Mutating a nanobody against a putative zinc protease domain

The surface this nanobody covers is a patch of loops and short stretches of strand, mixing exposed hydrophobic side chains with polar groups. It belongs to a putative ATP-dependent zinc protease domain-containing protein from unclassified Candidatus Saccharibacteria. Every structure and effect here comes from computational prediction, not measurement.

Target: MKKSKLIGAFEKVSFPDFGLFNLVAKIDTGATSGSLHATRIKKIVLPTGEPALSFRPYGRKQEVAVNSFVLKDVRSSNGIVSKRYVIPTTIVIREVQYPIQISLADRSLMMKGVLIGRRFLRSHGFIVDPKKGTKYRYEVK

Starting nanobody: QVQLVETGGGLVQPGGSLRLSCTASGFTVSEYTMTWYRQAPGKQRELVAVILKNSNLTNYTDSVRGRFTISRDNTKNMVYLQMNSLKPEDTAVYYCNVVRDNSWGQGTQVTVSS

Here is the predicted structure of the unmutated complex.
């Protein structure tokens, strides 16, 4: 029997496809889906003629583009339904690469630019230990 | 089948330079985000450098920024890591990888000793 994978309440993560290294993520079992801070989110047409989603990911000054995205309804805590783009990408946790579906949102007023929700945790068999990762709780990045 | 072979490691004095090479087969390096990781003895593998798919955008972990440069040669299907101003803390086995692949090659040893 394989050991259950433990993850802390906060964890260092990377998104190599967006050139993002060692961000502190909040691991939130109270949220269904995760989110990644991004700005300037818009649909574009690439020089190849293909549709893409352009955005400026957390901490970068340059836009990136992805060619796989879906617009989904997300209900906020105030009851307002808004649409957010959800994209597939790769997240690195400790040294292992995992596929993830993550929504893009402007999190400029939040303490953490990355939120990891229940869907990802369940898909990959993570168990949250709330005592782990506390050293990252107050780290700005 | 995806295969990545790292070469170019060796023993070097502090302040020296090395260029690591990664020969890729089974895929086209320009179509995927390519990475370098390193693993010092007793430590977890850490992401060092990235070059994004379909672009020349790069990024680095803070400890190597300004000293290391990742690049690729699409005609040879190779990825490089130019390491300048090497320090003893750069001593590690270096691994090339393609994003989404958790298989690791043997890597190439870099030793920086005074």
């Amino acid at each position: 029997m394989k050991k259950s994978k433990l993850i802390g309440a906060f964890e260092k993560v990377s998104f190599p496809d967006f050139g993002l290294f060692n961000l502190v993520a909040k691991i939130d079992t109270g949220a269904t889906s995760g989110s990644l801070h991004a700005t300037r989110i818009k649909k574009i047409v690439l020089p190849t003629g293909e549709p893409a989603l352009s955005f400026r990911p957390y901490g970068r000054k340059q836009e990136v583009a992805v060619n796989s995205f879906v617009l989904k309804d997300v209900r906020s805590s105030n009851g307002i339904v808004s649409k957010r783009y959800v994209i597939p990408t790769t997240i690195v946790i400790r040294e292992v690469q995992y596929p993830i579906q993550i929504s893009l949102a402007d999190r400029s007023l939040m303490m953490k630019g990355v939120l990891i929700g229940r869907r990802f945790l369940r898909s990959h068999g993570f168990i949250v230990d709330p005592k782990k990762g506390t050293k990252y709780r107050y780290e700005v990045k | 089948q995806v295969q990545l072979v790292e070469t170019g490691g060796g023993l070097v004095q502090p302040g020296g330079s090395l260029r690591l090479s990664c020969t890729a087969s089974g895929f086209t390096v320009s179509e995927y985000t390519m990475t370098w990781y390193r693993q010092a003895p007793g430590k977890q593998r850490e992401l060092v450098a990235v070059i994004l798919k379909n672009s020349n955008l790069t990024n680095y972990t803070d400890s190597v920024r300004g000293r290391f440069t990742i690049s690729r040669d699409n005609t040879k299907n190779m990825v490089y890591l130019q390491m300048n101003s090497l320090k003893p803390e750069d001593t590690a086995v270096y691994y090339c990888n393609v994003v989404r692949d958790n298989s690791w090659g043997q890597g190439t040893q870099v030793t920086v000793s005074s």

Numbering is sequential along each chain, not an antibody scheme. At the start, the binder's CDR1, CDR2 and framework cover the target loop from P16 to F21, its framework also meets target R94 and E95, and CDR3 lies against target T90 and Q97. All mutations are in the binder, and each step is compared with the parent sequence, meaning the best design so far.

Step 1. R100K and N102Y change CDR3, where R100 hydrogen-bonds to target T90 and Q97, and N102 to the Q97 backbone. The model predicts severely impaired binding, so the parent stays. K100 only grazes target Q97, while Y102 rests against it without a hydrogen bond. Losing those bonds may explain the drop, but neither mutation is isolated.

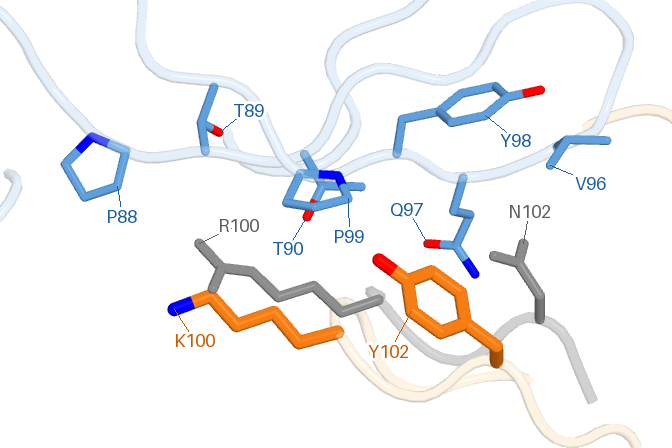
R100K and N102Y near target T90, Q97 and P99, with old side chains gray, new ones orange and target residues blue. Only one of the repeated predictions is pictured each time, with dashes for its possible hydrogen bonds; the text follows the consensus of the predictions, so the two can differ.

Step 2. L52I alters a CDR2 residue lying against target D17, and D101N a CDR3 residue whose backbone bonds to target Q97. The predicted verdict is improved binding, and both enter the parent sequence. I52 now also reaches target F18, and N101 keeps the backbone bond. Binder V98 gains a backbone bond to target Q97, while binder R100 trades its T90 hydrogen bond for contact with target P99. Better hydrophobic fit or removal of a negative charge could be responsible.

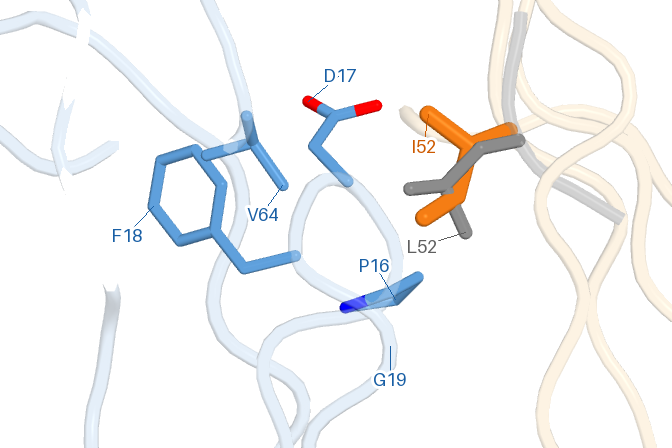
L52I beside target D17 and F18.

Step 3. T33S trims a CDR1 residue that touches target P16 and D17 and hydrogen-bonds to the latter. Should it be made, recognition is expected to stay about the same, so the parent keeps T33. Serine retains the bond but loses the packing, suggesting that threonine's methyl group adds little.

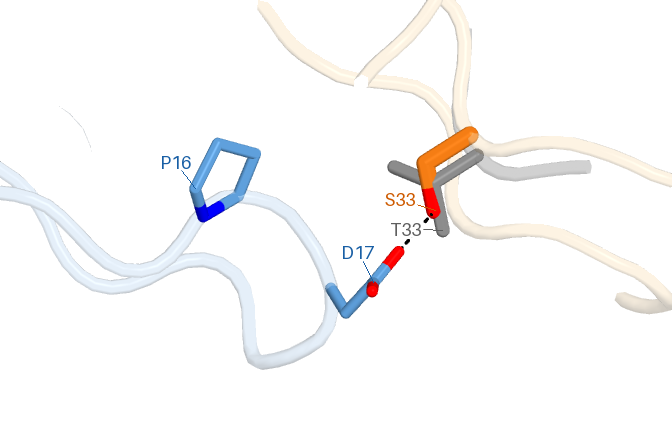
T33S beside target P16 and D17.

Step 4. L57F, N59L and R100H come together. In CDR2, L57 brushes target Q62, and N59 bonds to the target G19 backbone and touches F21; R100 lies against target T90 and P99. Predicted affinity is badly compromised, and the set is dropped. No reliable pose emerges. Leucine cannot make N59's side-chain hydrogen bonds, which is one possible cause.

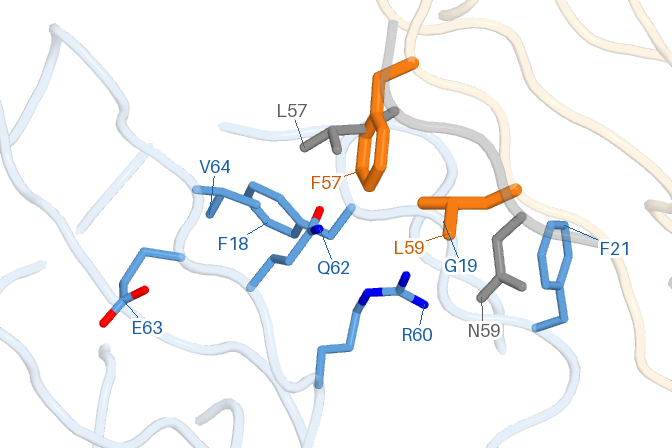
N59L and L57F near target G19, F21 and Q62.

Step 5. N59Q lengthens the residue bonded to target G19. With it come N97E and N101R in CDR3, where the old residues respectively graze target Q97 and bond to it through the backbone. The model returns greatly impaired binding, and the parent stands. The complex is too uncertain to read. A longer amide at 59 might misplace its bond, but two new charges confound that explanation.

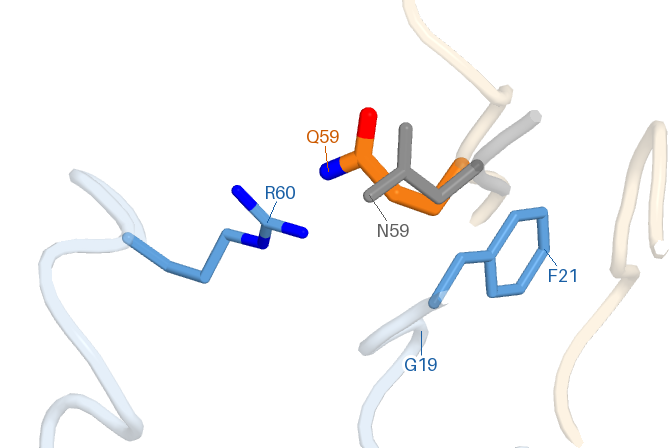
N59Q near target G19, F21 and R60.

Step 6. E31T changes a CDR1 residue with no stable contact to the target. The computed verdict is essentially unchanged binding, and E31 stays. Threonine makes no lasting contact either, so this position probably contributes little.

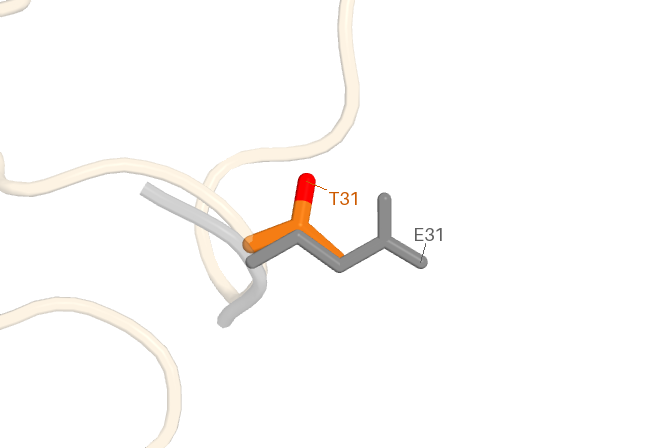
E31T, with no target residue close enough to draw.

Step 7. N102S shortens the residue that rests on target Q97 and bonds to its backbone. With this mutation, recognition is predicted to deteriorate, so N102 is kept. Serine loses steady contact. Binder V98 also loses its bond to target Q97 and binder R100 its contact with target P99, although binder R45 gains a backbone bond to target E95. Asparagine's reach seems to help hold CDR3 in place.

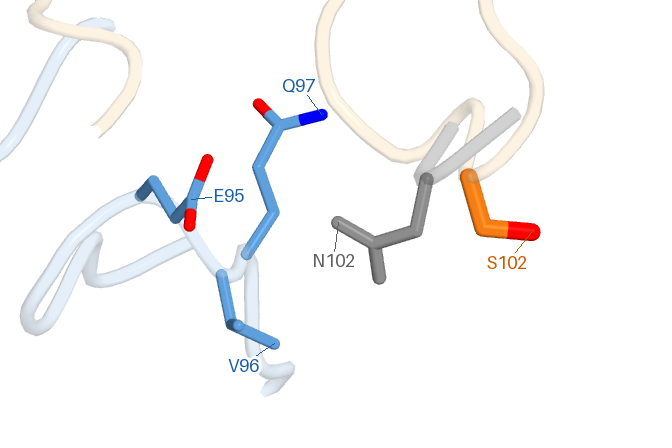
N102S near target E95, V96 and Q97.

Step 8. N101A and N102S replace two asparagines that both hydrogen-bond to target Q97. Modelled affinity is heavily compromised, and neither is kept. No convincing pose remains. The drop exceeds that for N102S alone, so alanine at 101 apparently adds to the damage, at least once N102 is gone.

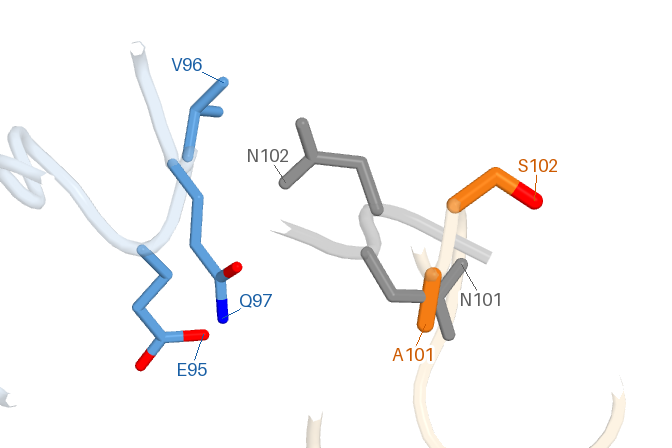
N102S and N101A near target E95, V96 and Q97.

Step 9. V50T alters a CDR2 valine against target P16 and F21, and V99L a CDR3 valine against target P16 and T90. The prediction is sharply impaired binding, leaving the parent as it is. The model cannot place the binder with confidence. A hydroxyl on a hydrophobic patch, or extra bulk at 99, could each be at fault.

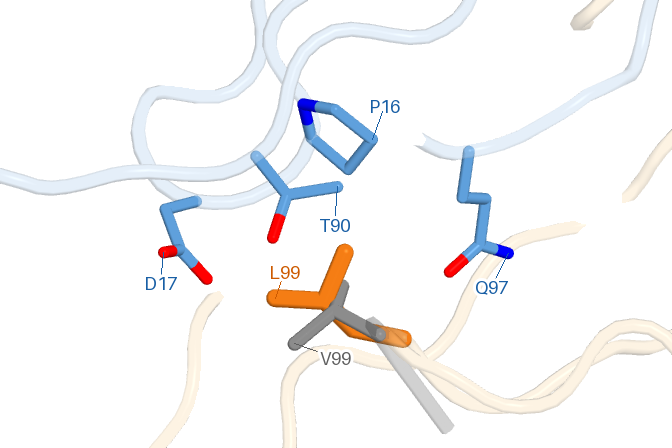
V99L near target P16, D17 and T90.

Step 10. L57P, V99I and N101D change residues that respectively brush target Q62, touch target P16 and T90, and bond to target Q97. The modelled verdict is much reduced binding, and all are discarded. The contacts survive, and I99 even adds a backbone bond to target Q97, so they don't explain the result. Proline's rigidity, crowding at 99 and the restored negative charge are all candidates.

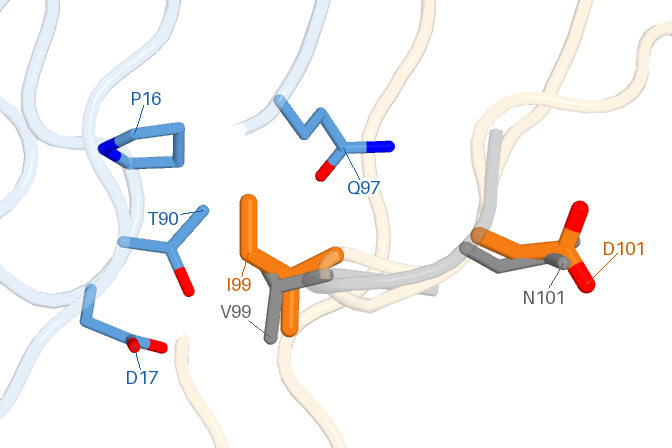
V99I and N101D near target P16, T90 and Q97.

Step 11. R100G removes the side chain lying against target T90 and P99. Recognition is expected to improve, and G100 joins the parent sequence. Glycine bonds to target Q97 through its backbone, while binder V98 loses its own bond there. Binder D62 also gains a salt bridge to target K141. Glycine's flexibility may let CDR3 settle better against the target strand.

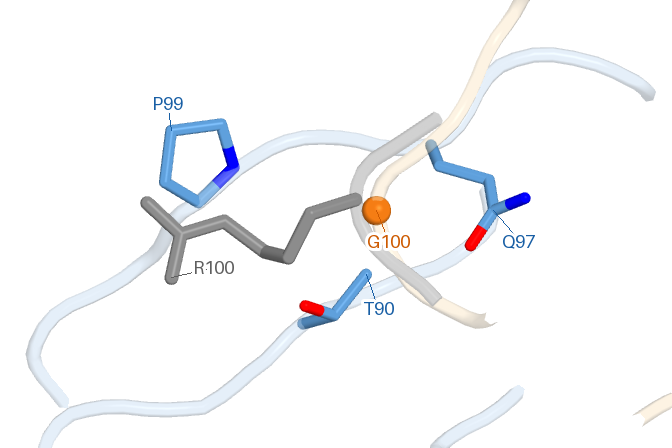
R100G near target T90, Q97 and P99.

Step 12. V98L, V99I and G100N enlarge three CDR3 residues: V98 grazes target Q97, V99 touches target P16 and T90, and G100 bonds to target Q97. Computed affinity is seriously compromised, so the parent is retained. Yet L98 gains a backbone bond to target Q97, I99 reaches target D17, and N100 bonds to target T90, though the K141 salt bridge disappears. The added contacts may come at the price of a strained loop.

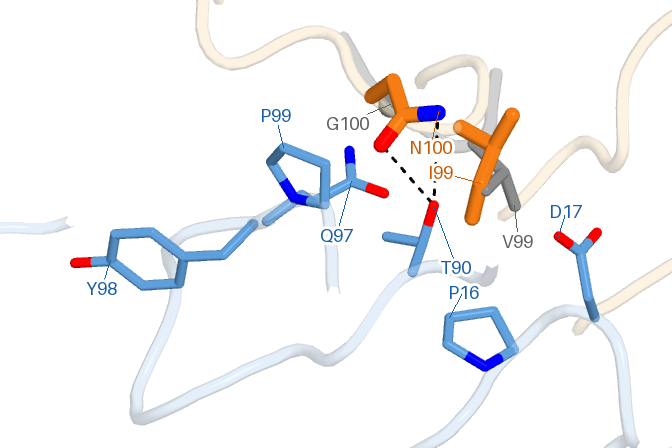
V99I and G100N near target D17, T90 and Q97.

Step 13. L57N puts an amide where leucine only brushes target Q62. The model reports roughly unaltered binding, and the mutation is not adopted here. N57 hydrogen-bonds to target R60 and sits against Q62. That suits these polar neighbours, but an exposed bond may do little more than replace one to water.

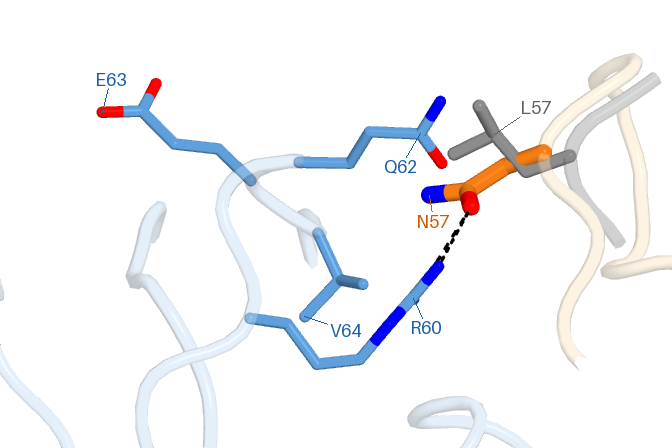
L57N near target R60, Q62 and E63.

Step 14. Y32N, L57N and V99A are combined. Y32 in CDR1 has no steady contact, L57 brushes target Q62, and V99 touches target P16 and T90. The predicted verdict is improved binding, and all three enter the parent sequence. N32 still makes no steady contact, N57 bonds to target R60 and the E63 backbone, and A99 touches the target only lightly. Since L57N alone is neutral, the gain presumably needs at least one of the others, perhaps through less crowding at 99.

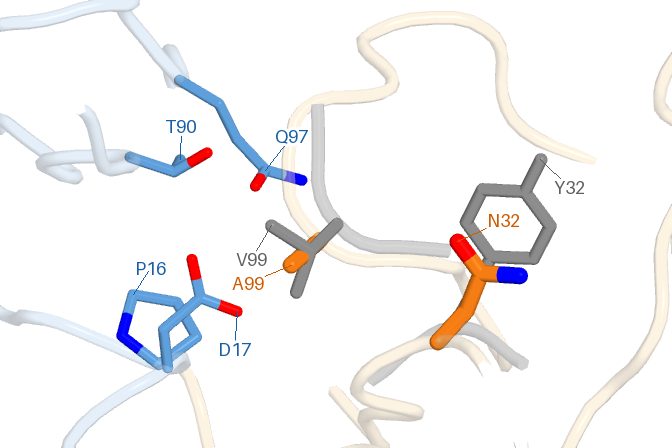
V99A and Y32N, with target P16, D17, T90 and Q97.

Step 15. N101R replaces a residue that bonds to target Q97 through its backbone. Recognition is predicted to continue much as before, so N101 stays. Arginine keeps the bond, and binder A99 now rests on target P16. A backbone contact probably leaves some freedom in the side chain.

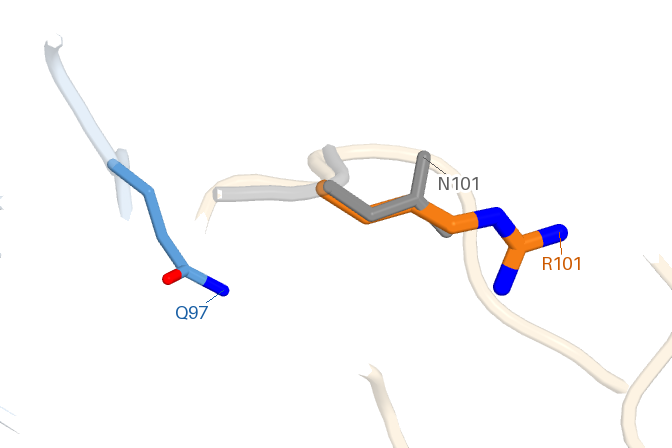
N101R beside target Q97.

Step 16. N57Y and N102R replace the asparagines bonded to target R60 and E63, and to target Q97, respectively. Predicted affinity is severely compromised, and both are rejected. No trustworthy pose is found. Either larger side chain may disrupt bonds that a compact amide can make.

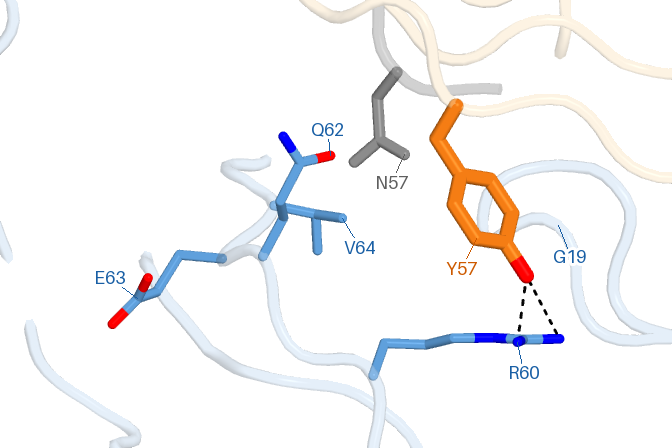
N57Y near target R60, Q62 and E63.

The best design comes from step 14 and carries Y32N, L52I, L57N, V99A, R100G and D101N. It is predicted to bind far better than the start, with a confidently modelled interface.

Final nanobody: QVQLVETGGGLVQPGGSLRLSCTASGFTVSENTMTWYRQAPGKQRELVAVIIKNSNNTNYTDSVRGRFTISRDNTKNMVYLQMNSLKPEDTAVYYCNVAGNNSWGQGTQVTVSS

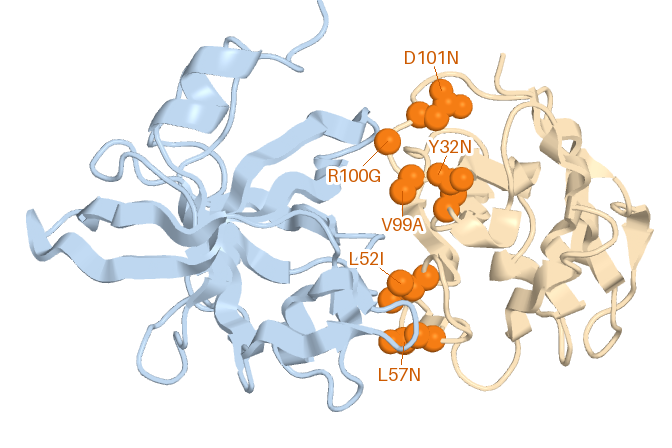
The final complex, with the target pale blue, the binder pale orange and side chains that differ from the start as orange spheres.

So what does this target want? The predictions favor hydrophobic cover for target P16, F18 and F21, supplied by binder L47, V50 and I52, and a small hydroxyl residue at binder 33 for target D17. They favor asparagine at binder 59 for the target G19 backbone, and at 57 for target R60 and E63, although the support for both comes from combined mutations. Binder framework Q44 and R45 sit against target E95.

Along target Q97, the predictions favor backbone hydrogen bonds from binder 100 and 101, with glycine at 100, asparagine or arginine at 101, and asparagine at 102. The clearest thing to avoid is shortening N102 to serine. Be wary too of replacing N59 or enlarging position 99: every such design fares much worse in the model, though always alongside other mutations. Extra contacts alone do not guarantee better predicted binding.